# A Minibinder Against a Resolvase HTH Domain-Containing Protein

The target is a resolvase HTH domain-containing protein from Flavobacteriaceae: MYRYHPEIEGLKVNENGTEVIYLGEPLTIKELDRKTRPSDLKYVYLKGNIQSVAKLVCECWHGMPDNPRWCATRKVKANGFHFENLYWAPRGTNPEMGTQKVKRSKLSKLSSQDVKDIQERLTAGHTFKAIANDYGTSDMTISRIKKRLQRD

The starting design is a helical minibinder of 91 residues: SERERLLRRMEPFLNNERDKREYDRLLRLAMREPKYLADMLELVLKNIPDSVYDEFLYEWGYGERNMDSETFFEVLADFAEYLEERRRRQQ

The two are predicted to dock like this:
């Protein structure tokens, strides 16, 4: 059983992300090479970009996240990437161990509304430095948010 | 570019000149084809223990399974910053 991606025309994925089909052709599923253990990362190349399989399953079967910074999150880590085992949650959510406070991620300190406000200021021509000062964050964090606008 | 500058911050943490040159080569490719960001991270992970990378992912709230092109870039940039902070604390 497959569902089509809501935004990427011609892309569909099965229930557990073992088959990713683009314009009728199966994409090769790649894994990140890790030295001491298997990676949790499975991805495909799509039009020169990297697309996470877990996110594609979540996007096809649950729709786009309300907050673009939410992550595909497993209810039970051992059960893999079946869509019933996936849901959208803030970065750092761990249902098996309880949600952990994110200690260092500067991007995760900003709320969904903060990110939208920053994007509006960037579109209006405000400088990285001015925005970073207003939100108590770094120029690098603002640069990452601007990169997100350019993607879309 | 600012993207190149952020990615180059990783270079001091690579173990030898061959890996630094390969990282620079991949960086230039990645500016045109983001798929090379995955190769860049794999090169970094050959140079740095898994435990350090896993600590970073945990402390900075990254989910390895969620990495698309944008996240690969962010992880590379943030990991360099993490490593700089870690080095300063180990004086």
């Amino acid at each position: 059983m497959y569902r089509y991606h809501p935004e990427i025309e011609g892309l569909k994925v099965n229930e557990n992300g073992t088959e990713v089909i683009y314009l009728g052709e199966p994409l090769t599923i790649k894994e990140l090479d890790r030295k001491t253990r298997p990676s949790d990362l499975k991805y495909v190349y799509l039009k020169g970009n990297i697309q996470s399989v877990a996110k594609l399953v979540c996007e096809c079967w649950h729709g786009m996240p309300d907050n673009p910074r939410w992550c595909a999150t497993r209810k039970v880590k051992a059960n893999g990437f079946h869509f019933e085992n996936l849901y959208w949650a803030p970065r750092g959510t761990n249902p098996e161990m309880g949600t952990q406070k994110v200690k260092r991620s500067k991007l995760s300190k900003l709320s969904s509304q903060d990110v939208k406000d920053i994007q509006e200021r960037l579109t209006a021509g405000h400088t990285f430095k001015a925005i970073a000062n207003d939100y108590g964050t770094s120029d690098m964090t603002i640069s990452r948010i601007k990169k997100r606008l350019q993607r879309d | 570019s600012e993207r190149e500058r952020l990615l180059r911050r990783m270079e001091p943490f690579l173990n030898n000149e061959r890996d630094k040159r390969e990282y620079d080569r991949l960086l230039r490719l990645a500016m045109r084809e983001p798929k090379y960001l995955a190769d860049m991270l794999e090169l970094v992970l050959k140079n740095i223990p898994d435990s350090v990378y896993d600590e970073f992912l945990y402390e900075w709230g990254y989910g390895e399974r969620n990495m698309d092109s944008e996240t690969f870039f962010e992880v590379l940039a943030d990991f360099a910053e993490y490593l700089e902070e870690r080095r300063r604390r180990q004086q």

Every structure and every effect on binding described here comes from computation rather than experiment.

The binder's third helix lies against target Leu32, Tyr43 and Tyr45, while its fourth presents Asp50 and Asp54 to target Arg34 and Arg37. The following loop crosses the surface around target Asp40, Lys55 and Ala72, and the fifth helix rests Phe72 on target Leu41 and Ile50. Mutations always refer to the binder, and each variant is built on the current lead, initially this design.

1. Lysine 35 changes to arginine and leucine 41 to phenylalanine, both in the third helix. The predicted effect on binding is strongly unfavorable. Arg35 still lies against target Tyr45 but loses the backbone hydrogen bond to target Gly48, while Phe41 gains contact with target Leu32. The lost bond may matter, but neither mutation is tested alone.

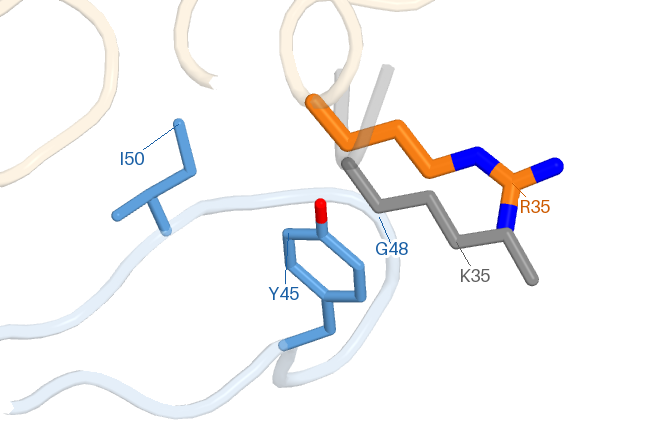
Lysine 35 to arginine near target Tyr45, Gly48 and Ile50, with the old side chain gray, the new one orange and target residues blue. Here and below, any dashes link polar atoms that lie close in one sampled model; the discussion ignores those that don't recur across predictions.

2. This variant takes leucine 6 to phenylalanine, tyrosine 58 to phenylalanine and phenylalanine 72 to valine. According to the prediction, it binds far worse than the current lead. No reliable placement emerges. Leu6 has no steady target contact, so likelier causes are removing the hydroxyl of Tyr58, which hydrogen-bonds to target Gln100, and shrinking the side chain that covers target Leu41 and Ile50.

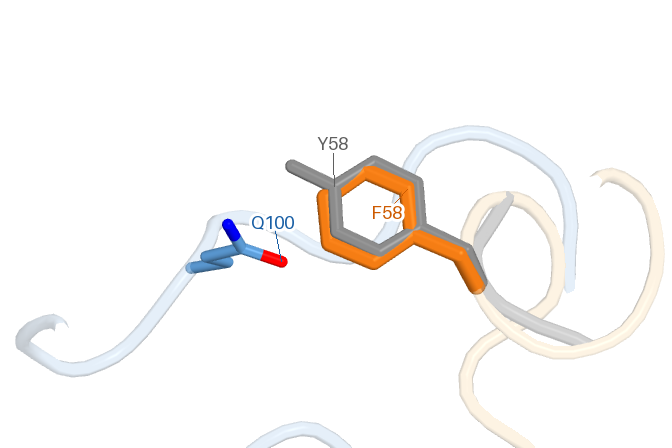
Tyrosine 58 to phenylalanine beside target Gln100, with the variant laid onto the earlier pose.

3. Glutamate 33 becomes arginine and arginine 89 becomes histidine. The complex is likely looser than with the current lead. Loop position 33 only grazes target Gly48 in either form, and position 89, in the last helix, makes no steady target contact. The contacts do not explain the decline.

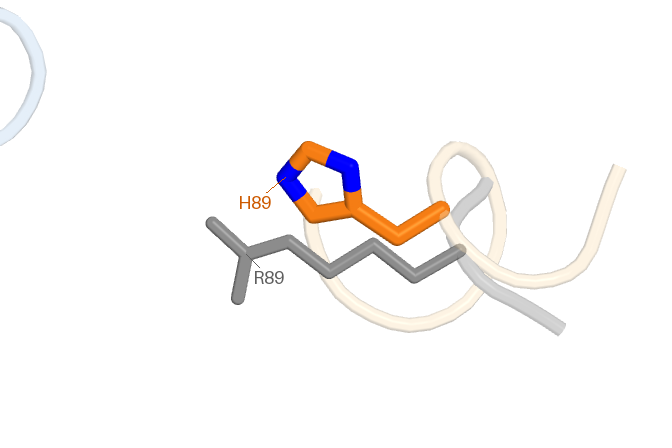
Arginine 89 to histidine, with the old binder laid onto the new pose and no target residue close enough to draw.

4. In the fourth helix, aspartate 54 changes to asparagine and glutamate 59 to lysine. The computed effect on binding is very unfavorable. Neutral Asn54 gives up the salt bridges to target Arg34 and Arg37. Lys59 gains a backbone hydrogen bond to target Lys103, but the binder shifts and its Glu64 also releases Arg34. Removing negative charge beside these arginines is the probable cost.

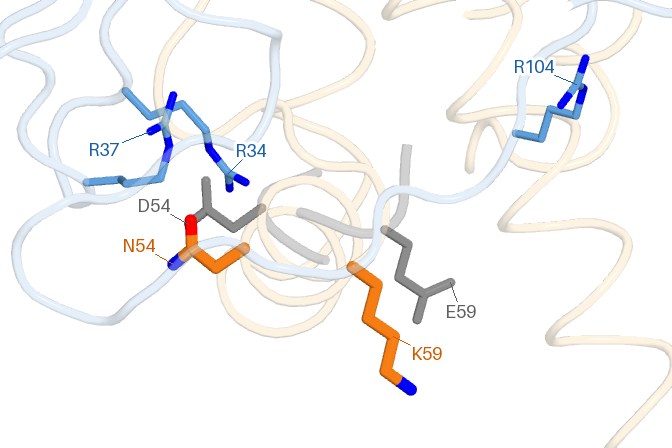
Glutamate 59 to lysine and aspartate 54 to asparagine, with target Arg34, Arg37 and Arg104.

5. The mutations are aspartate 39 to glutamate, glutamate 42 to alanine and tryptophan 60 to histidine. This variant is predicted to bind much more weakly than the current lead. Ala42 hardly reaches target Leu32 and loses the hydrogen bond to the backbone of target Asp33, and Glu39 finds no steady partner. His60 bonds through its backbone to target Arg91, but the binder moves and loses bonds to target Lys35 and Gly48. The truncation at 42 may remove a support for the third helix.

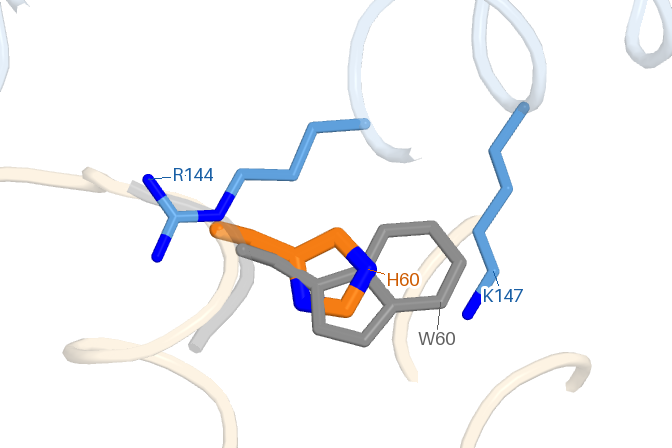
Tryptophan 60 to histidine near target Arg144 and Lys147, with the old binder laid onto the new pose.

6. Tyrosine 53 becomes aspartate and tyrosine 58 becomes arginine. The complex is likely far looser than with the current lead. The binder cannot be placed with confidence. In the lead, these fourth-helix rings lie against target Arg34 and Gln100 respectively, and charged replacements presumably cannot supply the same broad, flat surfaces.

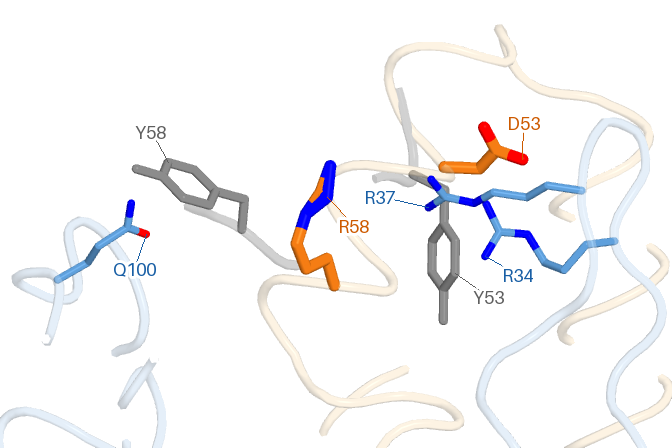
Tyrosine 58 to arginine and tyrosine 53 to aspartate, laid onto the earlier pose with target Arg34, Arg37 and Gln100.

7. Tryptophan 60 changes to tyrosine and arginine 65 to alanine. The predicted effect on binding is favorable. Where tryptophan only skims the target, Tyr60 settles against target Lys103 and Ser105 and bonds through its backbone to target Arg91. In the loop, Ala65 gives up some contacts but keeps those with target Asp40, Phe81 and Ser52, and no longer holds a positive charge near target Arg74. Better fit and relieved repulsion may both contribute. This variant becomes the current lead.

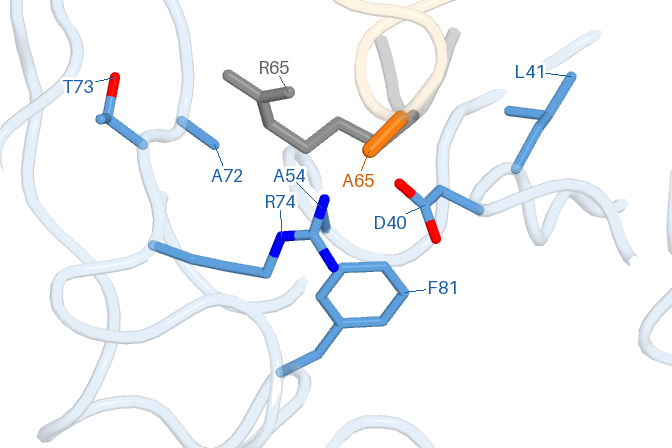
Arginine 65 to alanine among target Asp40, Ala54, Ala72, Arg74 and Phe81.

8. Glutamate 2 becomes aspartate and asparagine 66 becomes lysine. According to the prediction, binding falls far below that of the current lead. Asn66 fits against target Lys55, Cys71 and Ala72 and hydrogen-bonds to the Ala72 backbone. Lys66 keeps the Cys71 contact but bonds to the backbone of target Pro68 instead, perhaps because it is too long, or repelled by Lys55. A new contact between Asp2 and target Phe128 does not compensate.

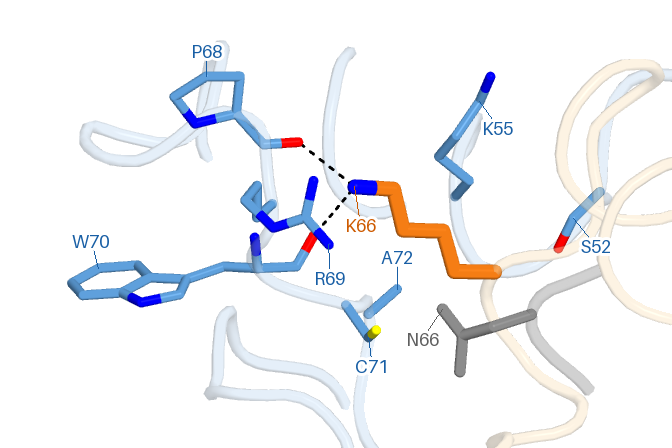
Asparagine 66 to lysine near target Lys55, Pro68, Cys71 and Ala72.

9. This variant takes proline 34 to threonine, glutamate 64 to isoleucine and aspartate 78 to leucine. Its complex is likely much looser than the current lead's. Thr34 gains a hydrogen bond to target Asn49, and Leu78 trades one to target Ser105 for nonpolar contact. Ile64 touches target Asp40 and Leu41 but forfeits the salt bridges to Arg34 and Arg37 and the hydrogen bonds to Ser39 and Asp40. Losing that polar network is the most plausible cause.

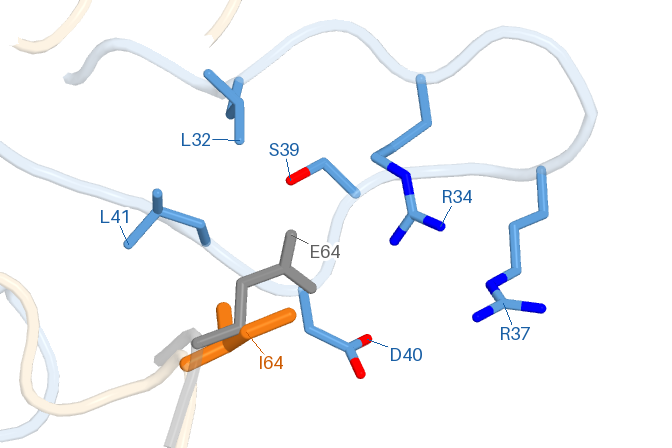
Glutamate 64 to isoleucine among target Arg34, Arg37, Ser39, Asp40 and Leu41.

10. Lysine 35 changes to glutamate, tyrosine 62 to methionine and alanine 65 to glycine. The modelled effect on binding is strongly unfavorable. Met62 gains contact with target Arg91, but Glu35 moves its backbone bond from target Gly48 to Tyr45. Gly65, lacking a methyl group, loses contact with target Asp40 and Phe81 and may also make the loop more flexible.

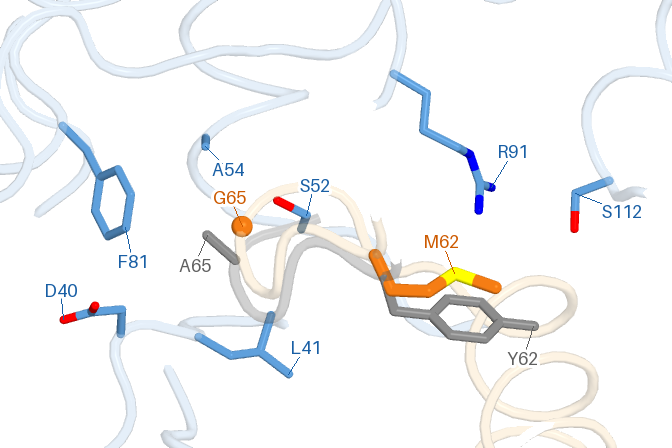
Alanine 65 to glycine and tyrosine 62 to methionine, with target Asp40, Ser52, Phe81 and Arg91.

11. The mutations are lysine 35 to glutamate, alanine 65 to arginine and glutamate 74 to aspartate. The variant is expected to bind far worse than the current lead. Glu35 again leaves target Gly48, and the restored Arg65 only brushes target Ser52, Ala54 and Ala72. Position 74 has no steady partner either way. The recurrence casts suspicion on Glu35, though position 65 changes both times too.

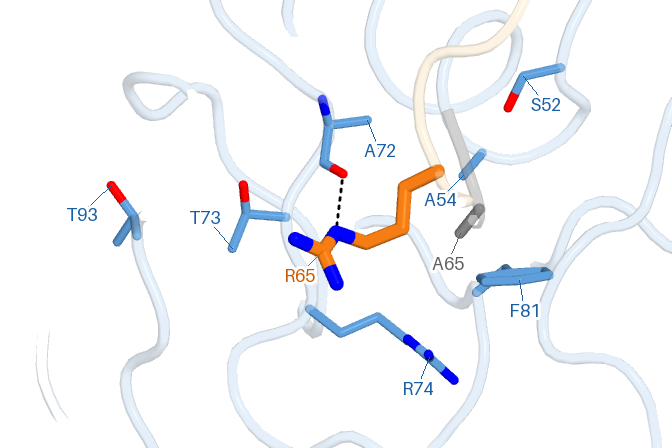
Alanine 65 to arginine near target Ser52, Ala54, Ala72, Arg74 and Phe81.

12. Leucine 45 becomes lysine, tyrosine 60 glutamine and glutamate 64 arginine. The complex is likely far looser than with the current lead. No dependable arrangement is found. Arg64 would put positive charge beside target Arg34 and Arg37, Lys45 would add more near target Lys35, and Gln60 removes the ring lying on target Lys103. Any of these could contribute.

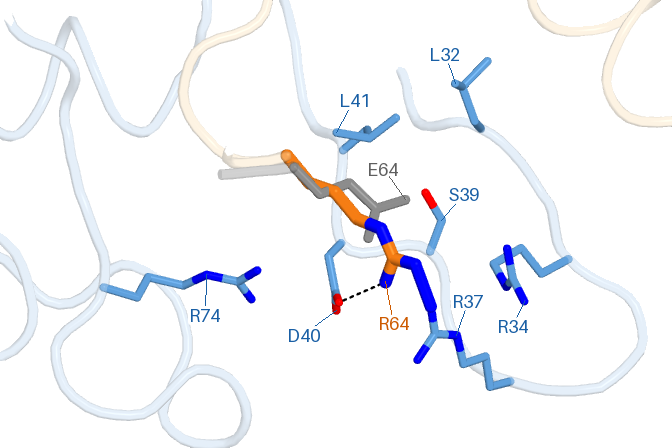
Glutamate 64 to arginine near target Arg34, Arg37, Ser39 and Asp40.

13. Aspartate 54 changes to glutamate and glutamate 85 to tyrosine. The predicted effect on binding is essentially null, and the current lead stays. Glu54 preserves the salt bridges to target Arg34 and Arg37, suggesting that charge matters more than length here. Tyr85 gives up a salt bridge to target Lys103, and binder Glu64 loses its bridge to Arg37, with no evident net cost.

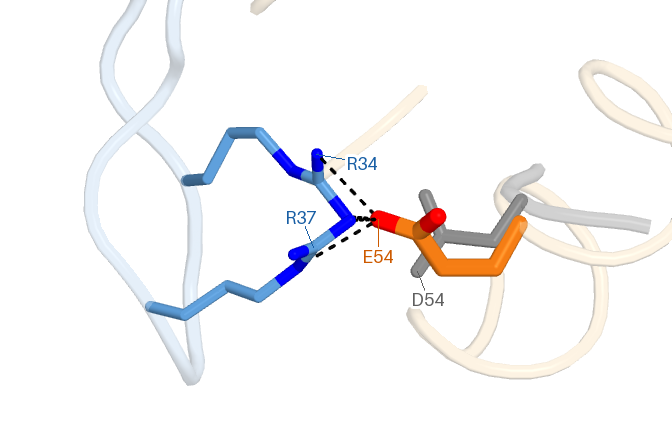
Aspartate 54 to glutamate beside target Arg34 and Arg37.

14. This variant takes lysine 35 to methionine, aspartate 39 to proline and glycine 63 to glutamine. According to the prediction, it binds better than the current lead. Met35 keeps the contacts with target Tyr45 and Gly48, including the backbone bond, and its unbranched, uncharged chain plausibly suits the aromatic neighbor. Pro39 only grazes Tyr45, Gln63 lightly meets the target around Ala72 and Pro90, and binder Leu41 now rests on target Leu32. The credit cannot be divided, and all three mutations pass into the new current lead.

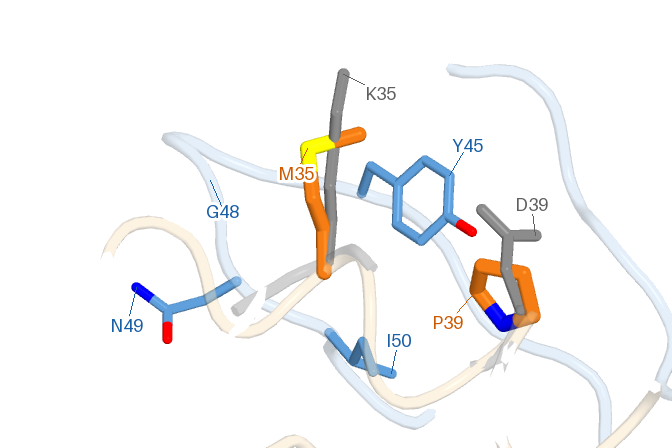
Lysine 35 to methionine and aspartate 39 to proline, with target Tyr45, Gly48, Asn49 and Ile50.

15. Alanine 38 becomes leucine, aspartate 54 glutamine and glutamate 64 tyrosine. The complex is likely much looser than with the current lead. The binder's position becomes uncertain. Both acidic side chains are lost from the target's arginine patch, and leucine may crowd target Tyr43, against which Ala38 sits.

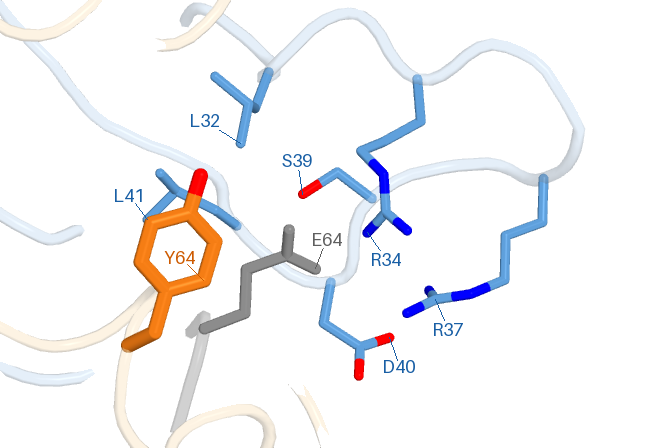
Glutamate 64 to tyrosine, laid onto the earlier pose near target Arg34, Arg37, Ser39 and Asp40.

16. Glutamate 42 changes to phenylalanine, glutamate 59 to lysine and glutamate 81 to asparagine. The computed effect on binding is about neutral, so the current lead is retained. Phe42 exchanges the hydrogen bond to target Asp33 for nonpolar contact spanning target Leu32, Leu41 and Tyr43, while Asn81 loses the salt bridge to target Lys106. Gains and losses may cancel. Lys59 keeps the backbone bond to target Lys103, and its tolerance here points to Asn54 as the problem in variant 4.

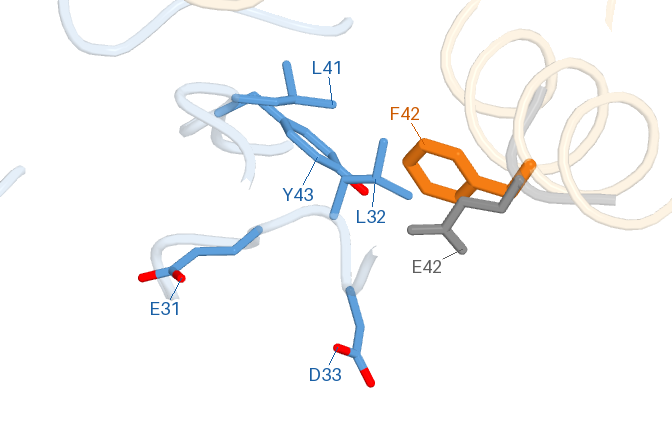
Glutamate 42 to phenylalanine among target Leu32, Asp33, Leu41 and Tyr43.

17. In the loop, glutamate 64 becomes glutamine and aspartate 68 becomes glutamate. The variant is predicted to bind far worse than the current lead. Glu68 maintains the salt bridge to target Lys55. Gln64 still hydrogen-bonds to target Ser39 but loses the bridge to Arg34 and the bond to the Asp40 backbone. Since glutamine is so similar in shape, the missing charge is the likely cause.

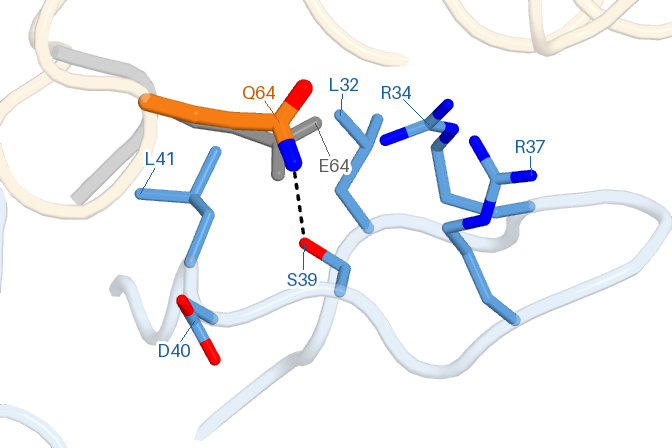
Glutamate 64 to glutamine near target Arg34, Arg37, Ser39 and Asp40.

The best design overall is variant 14, which carries Met35, Pro39, Tyr60, Gln63 and Ala65. Its interface is modelled with confidence, and it is predicted to bind better than the starting design.

Its sequence is: SERERLLRRMEPFLNNERDKREYDRLLRLAMREPMYLAPMLELVLKNIPDSVYDEFLYEYGYQEANMDSETFFEVLADFAEYLEERRRRQQ

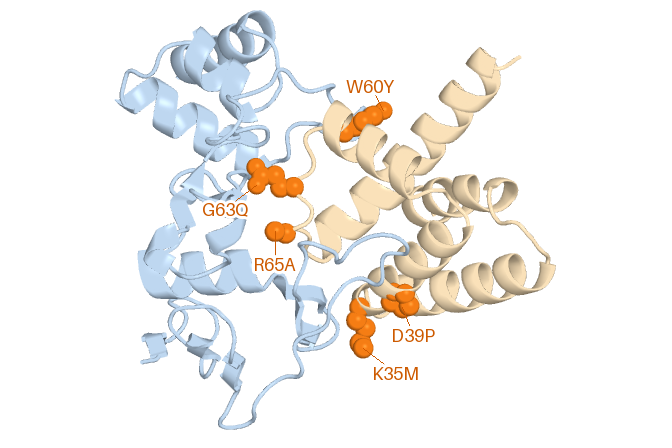
The final complex, with the target pale blue, the binder pale orange and side chains that differ from the start as orange spheres.

The predictions favor, above all, acidic side chains facing target Arg34 and Arg37: aspartate or glutamate at binder position 54 and glutamate at 64, alongside the untested Asp50. They also favor keeping Tyr53, Tyr58 and Phe72 against target Arg34, Gln100 and the Leu41 and Ile50 patch. Position 35 appears to suit methionine with its backbone bonded to target Gly48, and position 42 a side chain large enough to reach target Leu32. Tyrosine at 60, alanine at 65 and the compact, polar Asn66 complete the preferred surface.

The changes to avoid are neutralizing 54 or 64, placing arginine or glutamate at 35, and bringing positive charge into loop positions 64 to 66, near the target's own basic residues. Because every variant combines mutations, these preferences remain inferences about individual positions.